The target is a (2Fe-2S)-binding protein from Betaproteobacteria: MPIVKFIDLEGAEHTVEAEIGQSVMQVGIANLVPDLVSECGGNCACASCHALVDEGWLDRLEPPQQLEADMLTCVQDYRSNSRLTCQIKMRPELDGLIVRVVNNGY

The starting antibody Fv, numbered sequentially along each chain, is: VH: QVQLVESGGGLVQPGGSLRLSCAASGFDMSRSVVSWVRQAPGKGLEWVSAIIGRGGSPYYADSVKGRFTISRDNSKNTLYLQMNSLRAEDTAVYYCARRGIIFLSFGAFDVWGQGTLVTVSS VL: QSALTQPASVSGSPGQSITISCTGTSSNIGGYNTVSWYQQHPGKAPKLMIYGVSKRASGVSNRFSGSKSGNTASLTISGLQAGDEADYYCSSVVANTAEVVFGTGTKVEIK

Every structure and change in binding described here is predicted, not measured.

Our first candidate is heavy-chain Y59H in CDR-H2, where tyrosine rests against target L67 and hydrogen-bonds to D70. How is the thermodynamic favourability of binding affected? It is predicted to go down. Histidine keeps no steady contact, probably because its shorter side chain cannot reach as far. The starting design remains the template, the best design so far, on which each replacement is made.

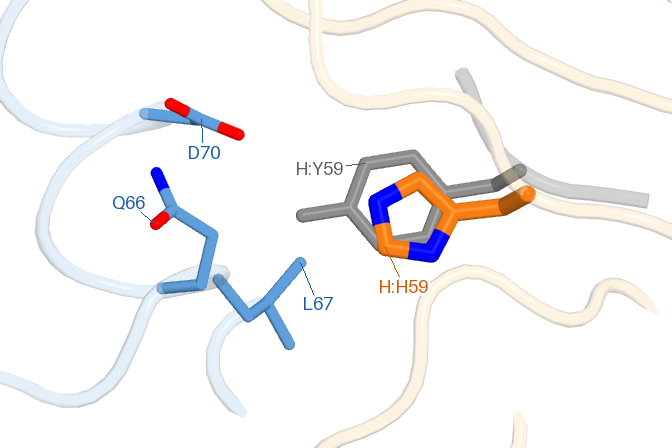
Heavy-chain Y59H, with the old side chain gray, the new one orange, and target Q66, L67 and D70 blue. Here and below, any dashes link polar atoms that lie close in one sampled model; the text goes by what most predictions agree on, which may be fewer bonds.

Light-chain N33, in CDR-L1, lies against target C40 and shares a backbone hydrogen bond with it. Does N33T make the binder stickier? No, it is modelled as about equally sticky. Threonine keeps that bond and adds others to the backbone of target E39, C40 and G41, perhaps only offsetting lost packing. The template stays.

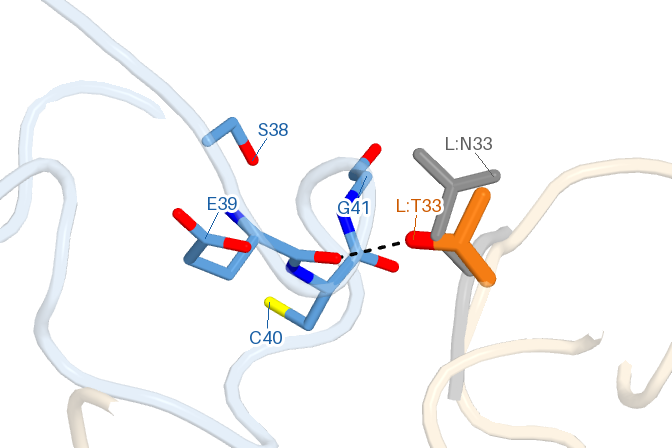
Light-chain N33T beside target E39, C40 and G41.

Heavy-chain R99, in CDR-H3, hydrogen-bonds to the backbone of target A45. Judge R99L: does binding drop? Yes, predicted binding drops, so arginine stays. Leucine finds no steady partner, and heavy-chain I101 loses its packing against target M71 and C74. The loop may shift without gaining enough in return.

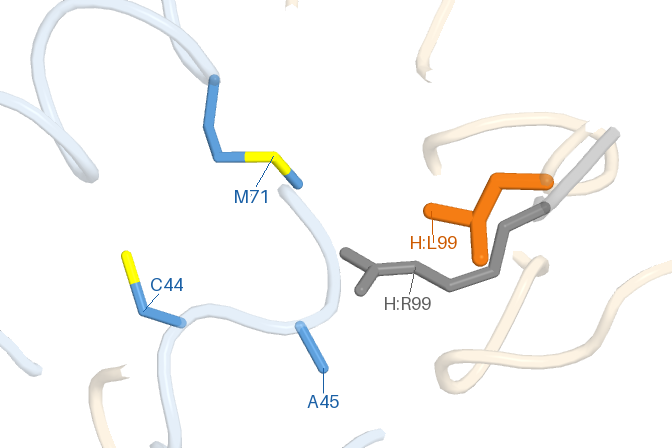
Heavy-chain R99L with target C44, A45 and M71.

Further along CDR-H3, heavy-chain I102 touches target A47, V75 and N104. Does I102M do anything to binding at all? Yes, it is predicted to strengthen it. Methionine keeps A47 and N104 and trades V75 for S48, suggesting that a flexible, unbranched chain settles better here. I102M joins the template.

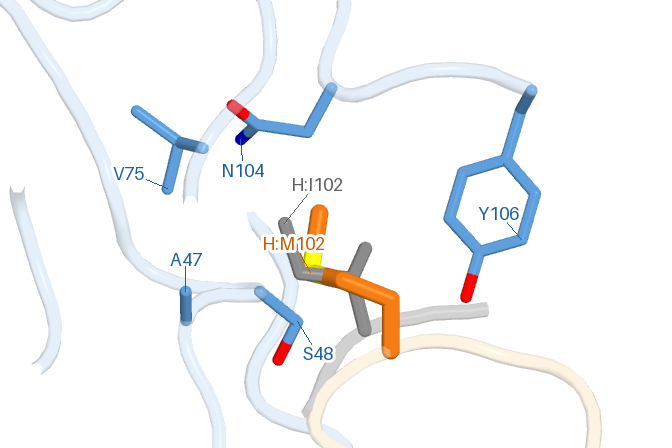
Heavy-chain I102M among target A47, S48, V75 and N104.

In this template, heavy-chain R31 of CDR-H1 hydrogen-bonds to the backbone of target V75. Does the R31Q candidate hold on as well as before? No, it is expected to hold on far less well, and we keep arginine. Glutamine only grazes target C74; it can donate hydrogen bonds, but probably lacks the reach for this one.

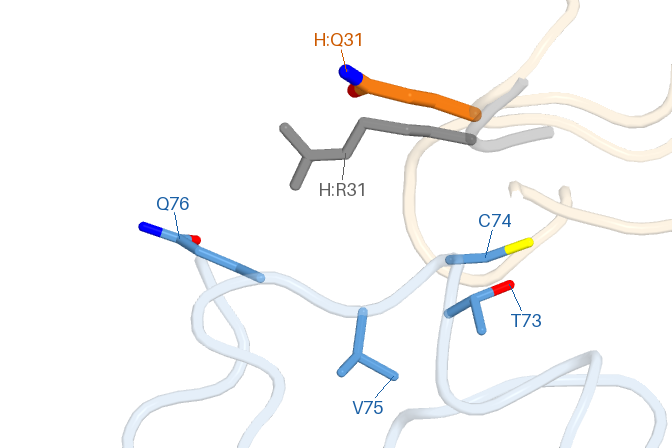
Heavy-chain R31Q near target C74 and V75.

Heavy-chain R54, in CDR-H2, leans on target T73 and hydrogen-bonds to it through both backbone and side chain. Could R54N weaken the interaction? Yes, the prediction is that it does. Asparagine preserves the packing and its own backbone's bond, but loses the side-chain bond to the target backbone, plausibly another matter of length. R54 stays.

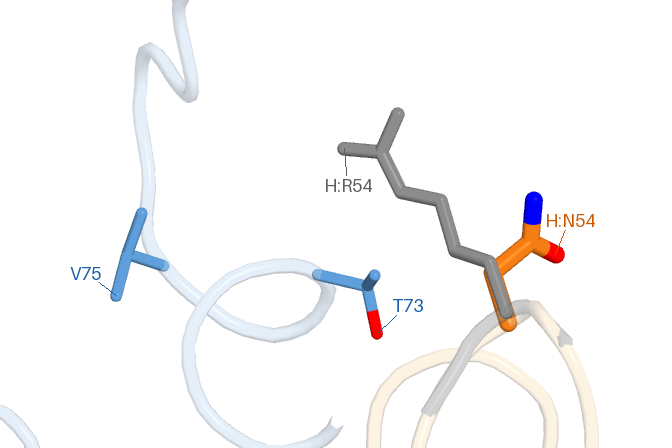
Heavy-chain R54N beside target T73 and V75.

Return to heavy-chain R99, which touches target A45 and bonds to its backbone. How does R99S affect the favourability of binding? It is computed to be essentially unaffected, so the template stands. Serine makes no steady contact, and heavy-chain I101 loses its packing and its backbone bond to target A47. However, heavy-chain L104 takes over the bond to A47, so a rearranged loop may compensate in a way it does not with R99L.

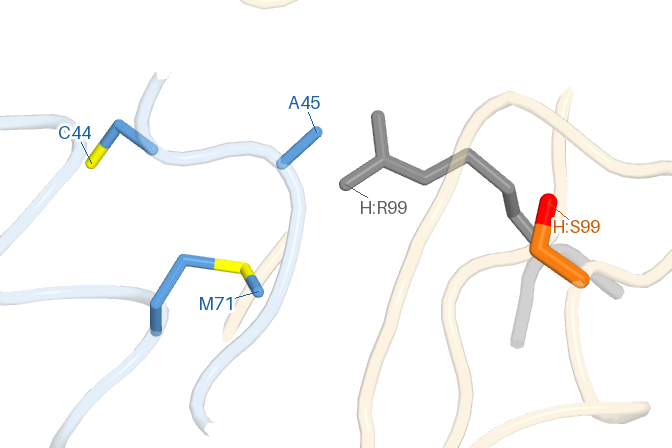
Heavy-chain R99S with target C44, A45 and M71.

Heavy-chain S32, in CDR-H1, just brushes target C74. Does S32F make the binder stickier? No, predicted stickiness is about the same. Phenylalanine also only brushes C74, so the extra bulk apparently finds nothing to fill. We leave serine in place.

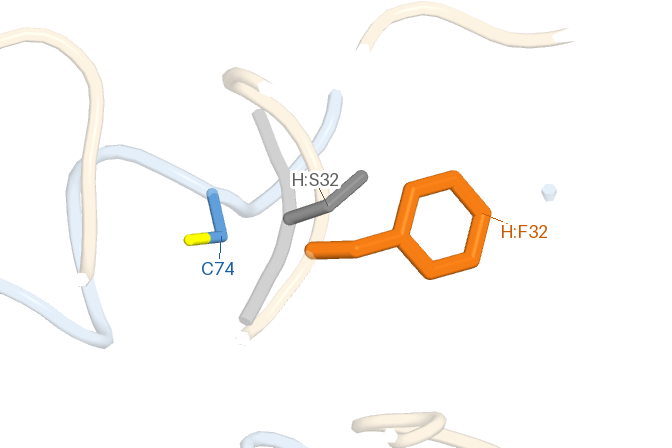
Heavy-chain S32F near target C74.

Heavy-chain F103, in CDR-H3, lies along target N104, G105 and Y106. Consider F103V: does binding drop? Yes, it is predicted to drop, and the candidate is set aside. Valine reaches only Y106, probably because a small branched side chain cannot cover this loop as a flat ring does.

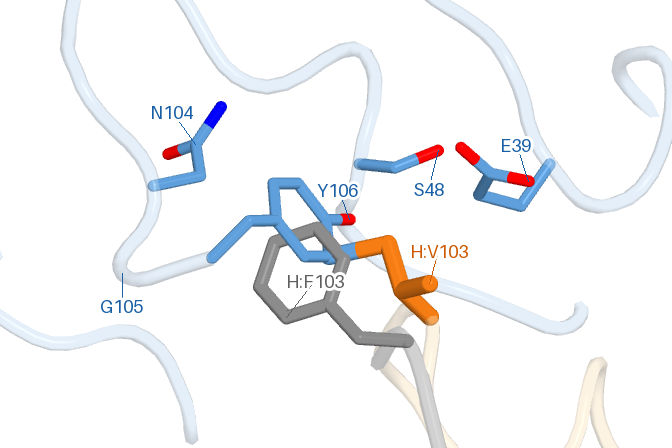
Heavy-chain F103V beside target N104, G105 and Y106.

Light-chain N96, in CDR-L3, sits against target N43, pairs with its backbone and hydrogen-bonds to Q87. Does N96G do anything to binding? Yes, it weakens the modelled binding. Glycine loses these bonds and merely skims target N43 and L67. Its flexibility may loosen the loop, which would explain why even a backbone bond disappears. Asparagine stays.

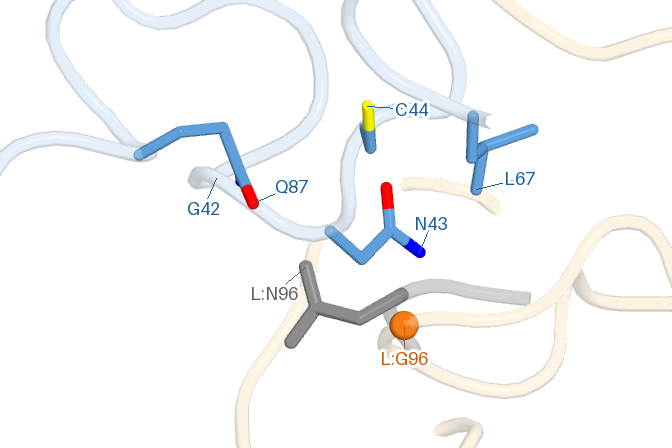
Light-chain N96G with target N43, L67 and Q87.

Now take light-chain N96K, replacing the same partner of target N43 and Q87. Does this candidate hold on as well as the template? No, it is predicted to hold on less well, and is not kept. Lysine retains the N43 contacts, but loses Q87 and brings positive charge near target K89. Repulsion may contribute, though the missing Q87 bond is common to both replacements.

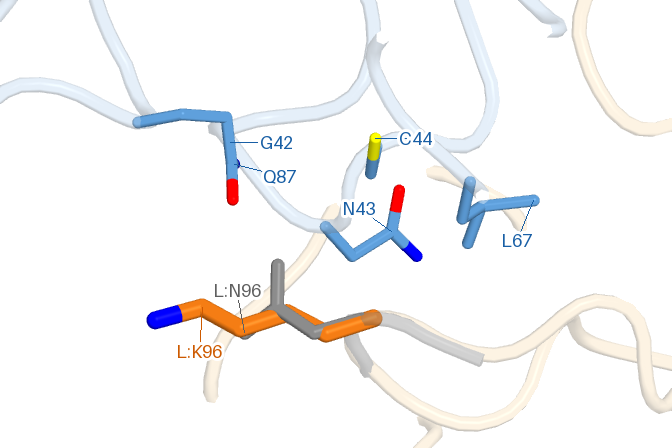
Light-chain N96K with target N43 and Q87.

Back at light-chain N33, with its packing and backbone bond to target C40, could N33E weaken the interaction? Unlikely; it is expected to stay similar, and the template is unchanged. Glutamate keeps both contacts. Together with N33T, this suggests that the backbone matters more here than the side chain.

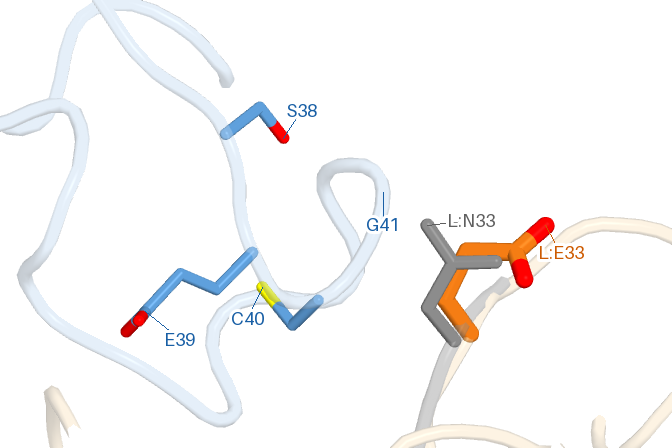
Light-chain N33E beside target E39, C40 and G41.

Look again at heavy-chain F103, spread across target N104, G105 and Y106. What does F103H do to the favourability of binding? It goes up in the prediction. Histidine still covers G105 and Y106 and hydrogen-bonds to the backbone of N104, while its own backbone bonds to target E39. A polar ring seems to supply both the flat surface that valine lacks and a partner for exposed backbone. F103H joins I102M in the template.

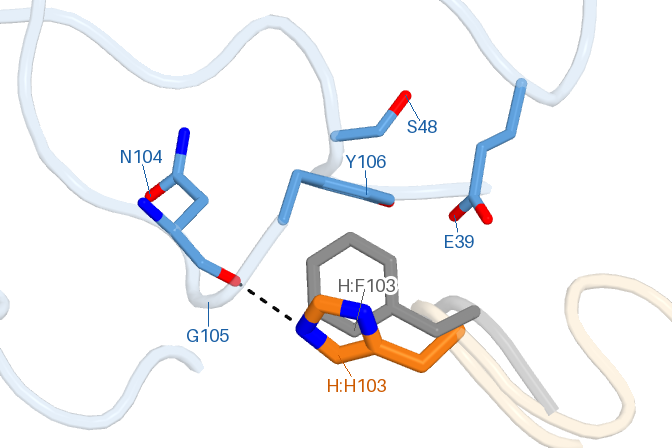
Heavy-chain F103H among target E39, N104, G105 and Y106.

Next door, heavy-chain M102 now nestles among target A47, S48, N104 and Y106. Does M102Y make the binder stickier? No, it is modelled as far less sticky. Tyrosine makes only glancing contacts, and heavy-chain H103 loses its bond to target N104 and its packing against G105. The rigid ring probably fits poorly and displaces its neighbour. Methionine stays.

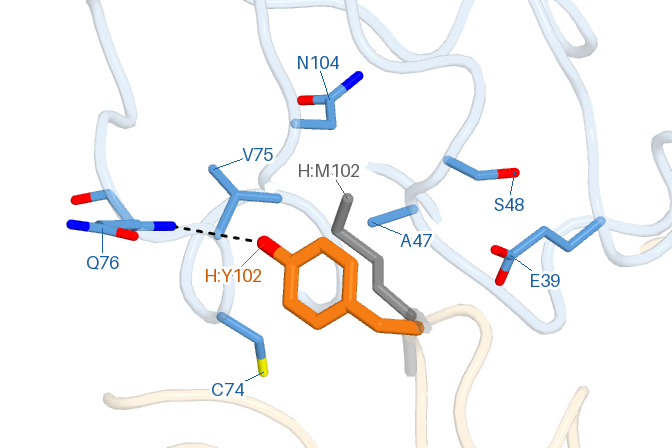
Heavy-chain M102Y among target A47, S48, V75 and N104.

Heavy-chain R99 still bonds to the backbone of target A45. Judge R99Q: does binding drop? Yes, predicted binding drops sharply, and we retain arginine. Glutamine has no steady contact, and the losses spread: heavy-chain I52 leaves target M71, M102 leaves target S48, and H103 loses its bond to target N104. Unlike with serine, no new contacts appear, which may explain the cost.

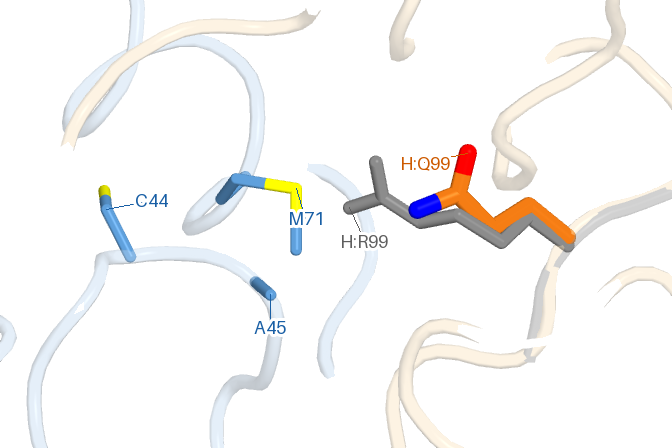
Heavy-chain R99Q with target C44, A45 and M71.

Light-chain T34, in CDR-L1, touches target C40 and hydrogen-bonds to N43. Does T34D do anything to binding at all? Yes, it is computed to weaken it, so threonine stays. Aspartate keeps the N43 bond but rests on target A45 instead of C40, and heavy-chain H103 slips off target G105. Placing a charge where threonine offers a methyl group may be costly.

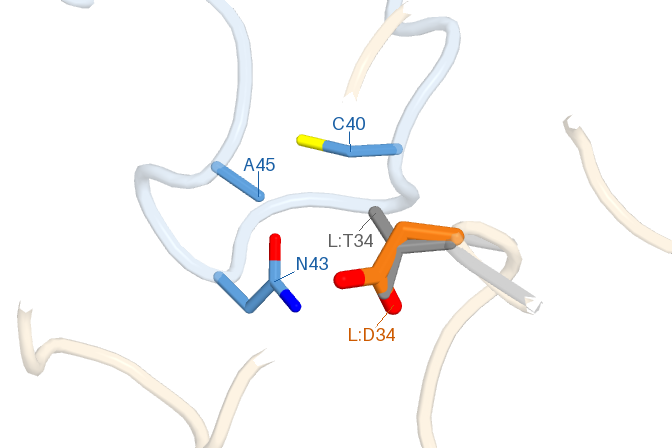
Light-chain T34D beside target C40, N43 and A45.

Heavy-chain I101, in CDR-H3, presses against target M71 and C74 and pairs its backbone with that of A47. Does I101L hold on as well as before? No, its predicted hold is far weaker, and isoleucine stays. Leucine keeps the packing, but the A47 bond goes, as does the bond from heavy-chain H103 to target N104. Moving a branch point may be enough to shift the loop.

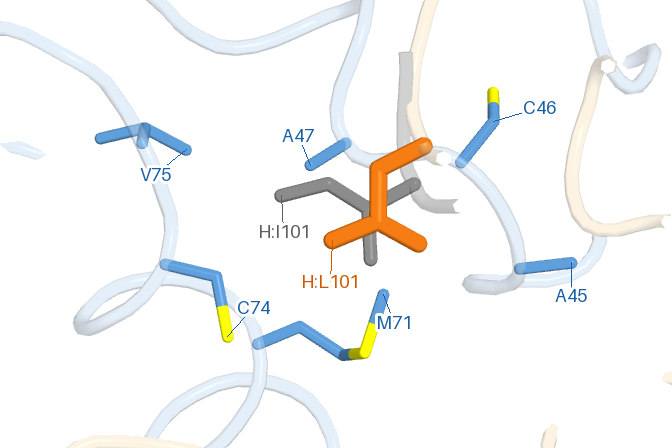
Heavy-chain I101L among target A47, M71 and C74.

Heavy-chain F106, also in CDR-H3, covers target E39 and C40. Could F106L weaken the interaction? Yes, it is expected to weaken it greatly, so phenylalanine stays. Leucine touches only E39, and heavy-chain H103 again loses its bond to target N104. The broad ring probably braces the loop as well as covering C40.

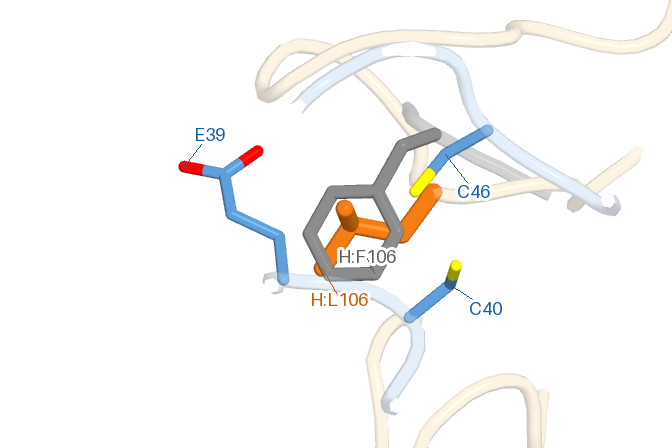
Heavy-chain F106L beside target E39, C40 and C46.

The best design overall carries heavy-chain I102M/F103H and is predicted, with a confidently modelled interface, to bind far better than the start: VH: QVQLVESGGGLVQPGGSLRLSCAASGFDMSRSVVSWVRQAPGKGLEWVSAIIGRGGSPYYADSVKGRFTISRDNSKNTLYLQMNSLRAEDTAVYYCARRGIMHLSFGAFDVWGQGTLVTVSS VL: QSALTQPASVSGSPGQSITISCTGTSSNIGGYNTVSWYQQHPGKAPKLMIYGVSKRASGVSNRFSGSKSGNTASLTISGLQAGDEADYYCSSVVANTAEVVFGTGTKVEIK

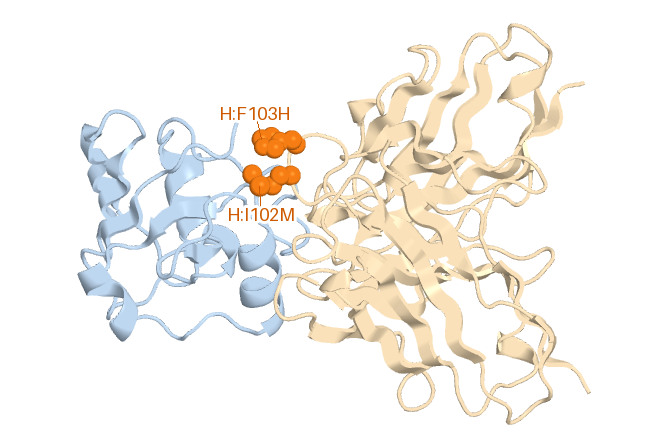
The whole final complex, with the target pale blue, the binder pale orange and the heavy-chain I102M/F103H side chains as orange spheres.

So what does this target want from a binder? The predictions favour a closely fitted CDR-H3: beta-branched isoleucine at heavy-chain 101 against target M71 and C74, flexible methionine at 102 beside target A47 and S48, a hydrogen-bonding ring at 103 along target N104 to Y106, and phenylalanine at 106 over target E39 and C40.

Around that core, they favour long hydrogen-bond donors that reach the target's backbone, namely heavy-chain R31, R54 and R99, although serine at 99 is tolerated in an earlier template. They also favour heavy-chain Y59 reaching target D70, and neutral polar side chains at light-chain 34 and 96 for target N43 and Q87. Light-chain 33 and heavy-chain 32 accept the replacements tried, without benefit.

The predictions argue against shortening side chains that must reach a partner, swapping the CDR-H3 contact rings for smaller aliphatic groups, putting a bulky ring at heavy-chain 102, and introducing charge at light-chain 34 or 96, or glycine at 96. Even a conservative replacement can cost much predicted binding when the loop's hydrogen bonds to the target's backbone go with it.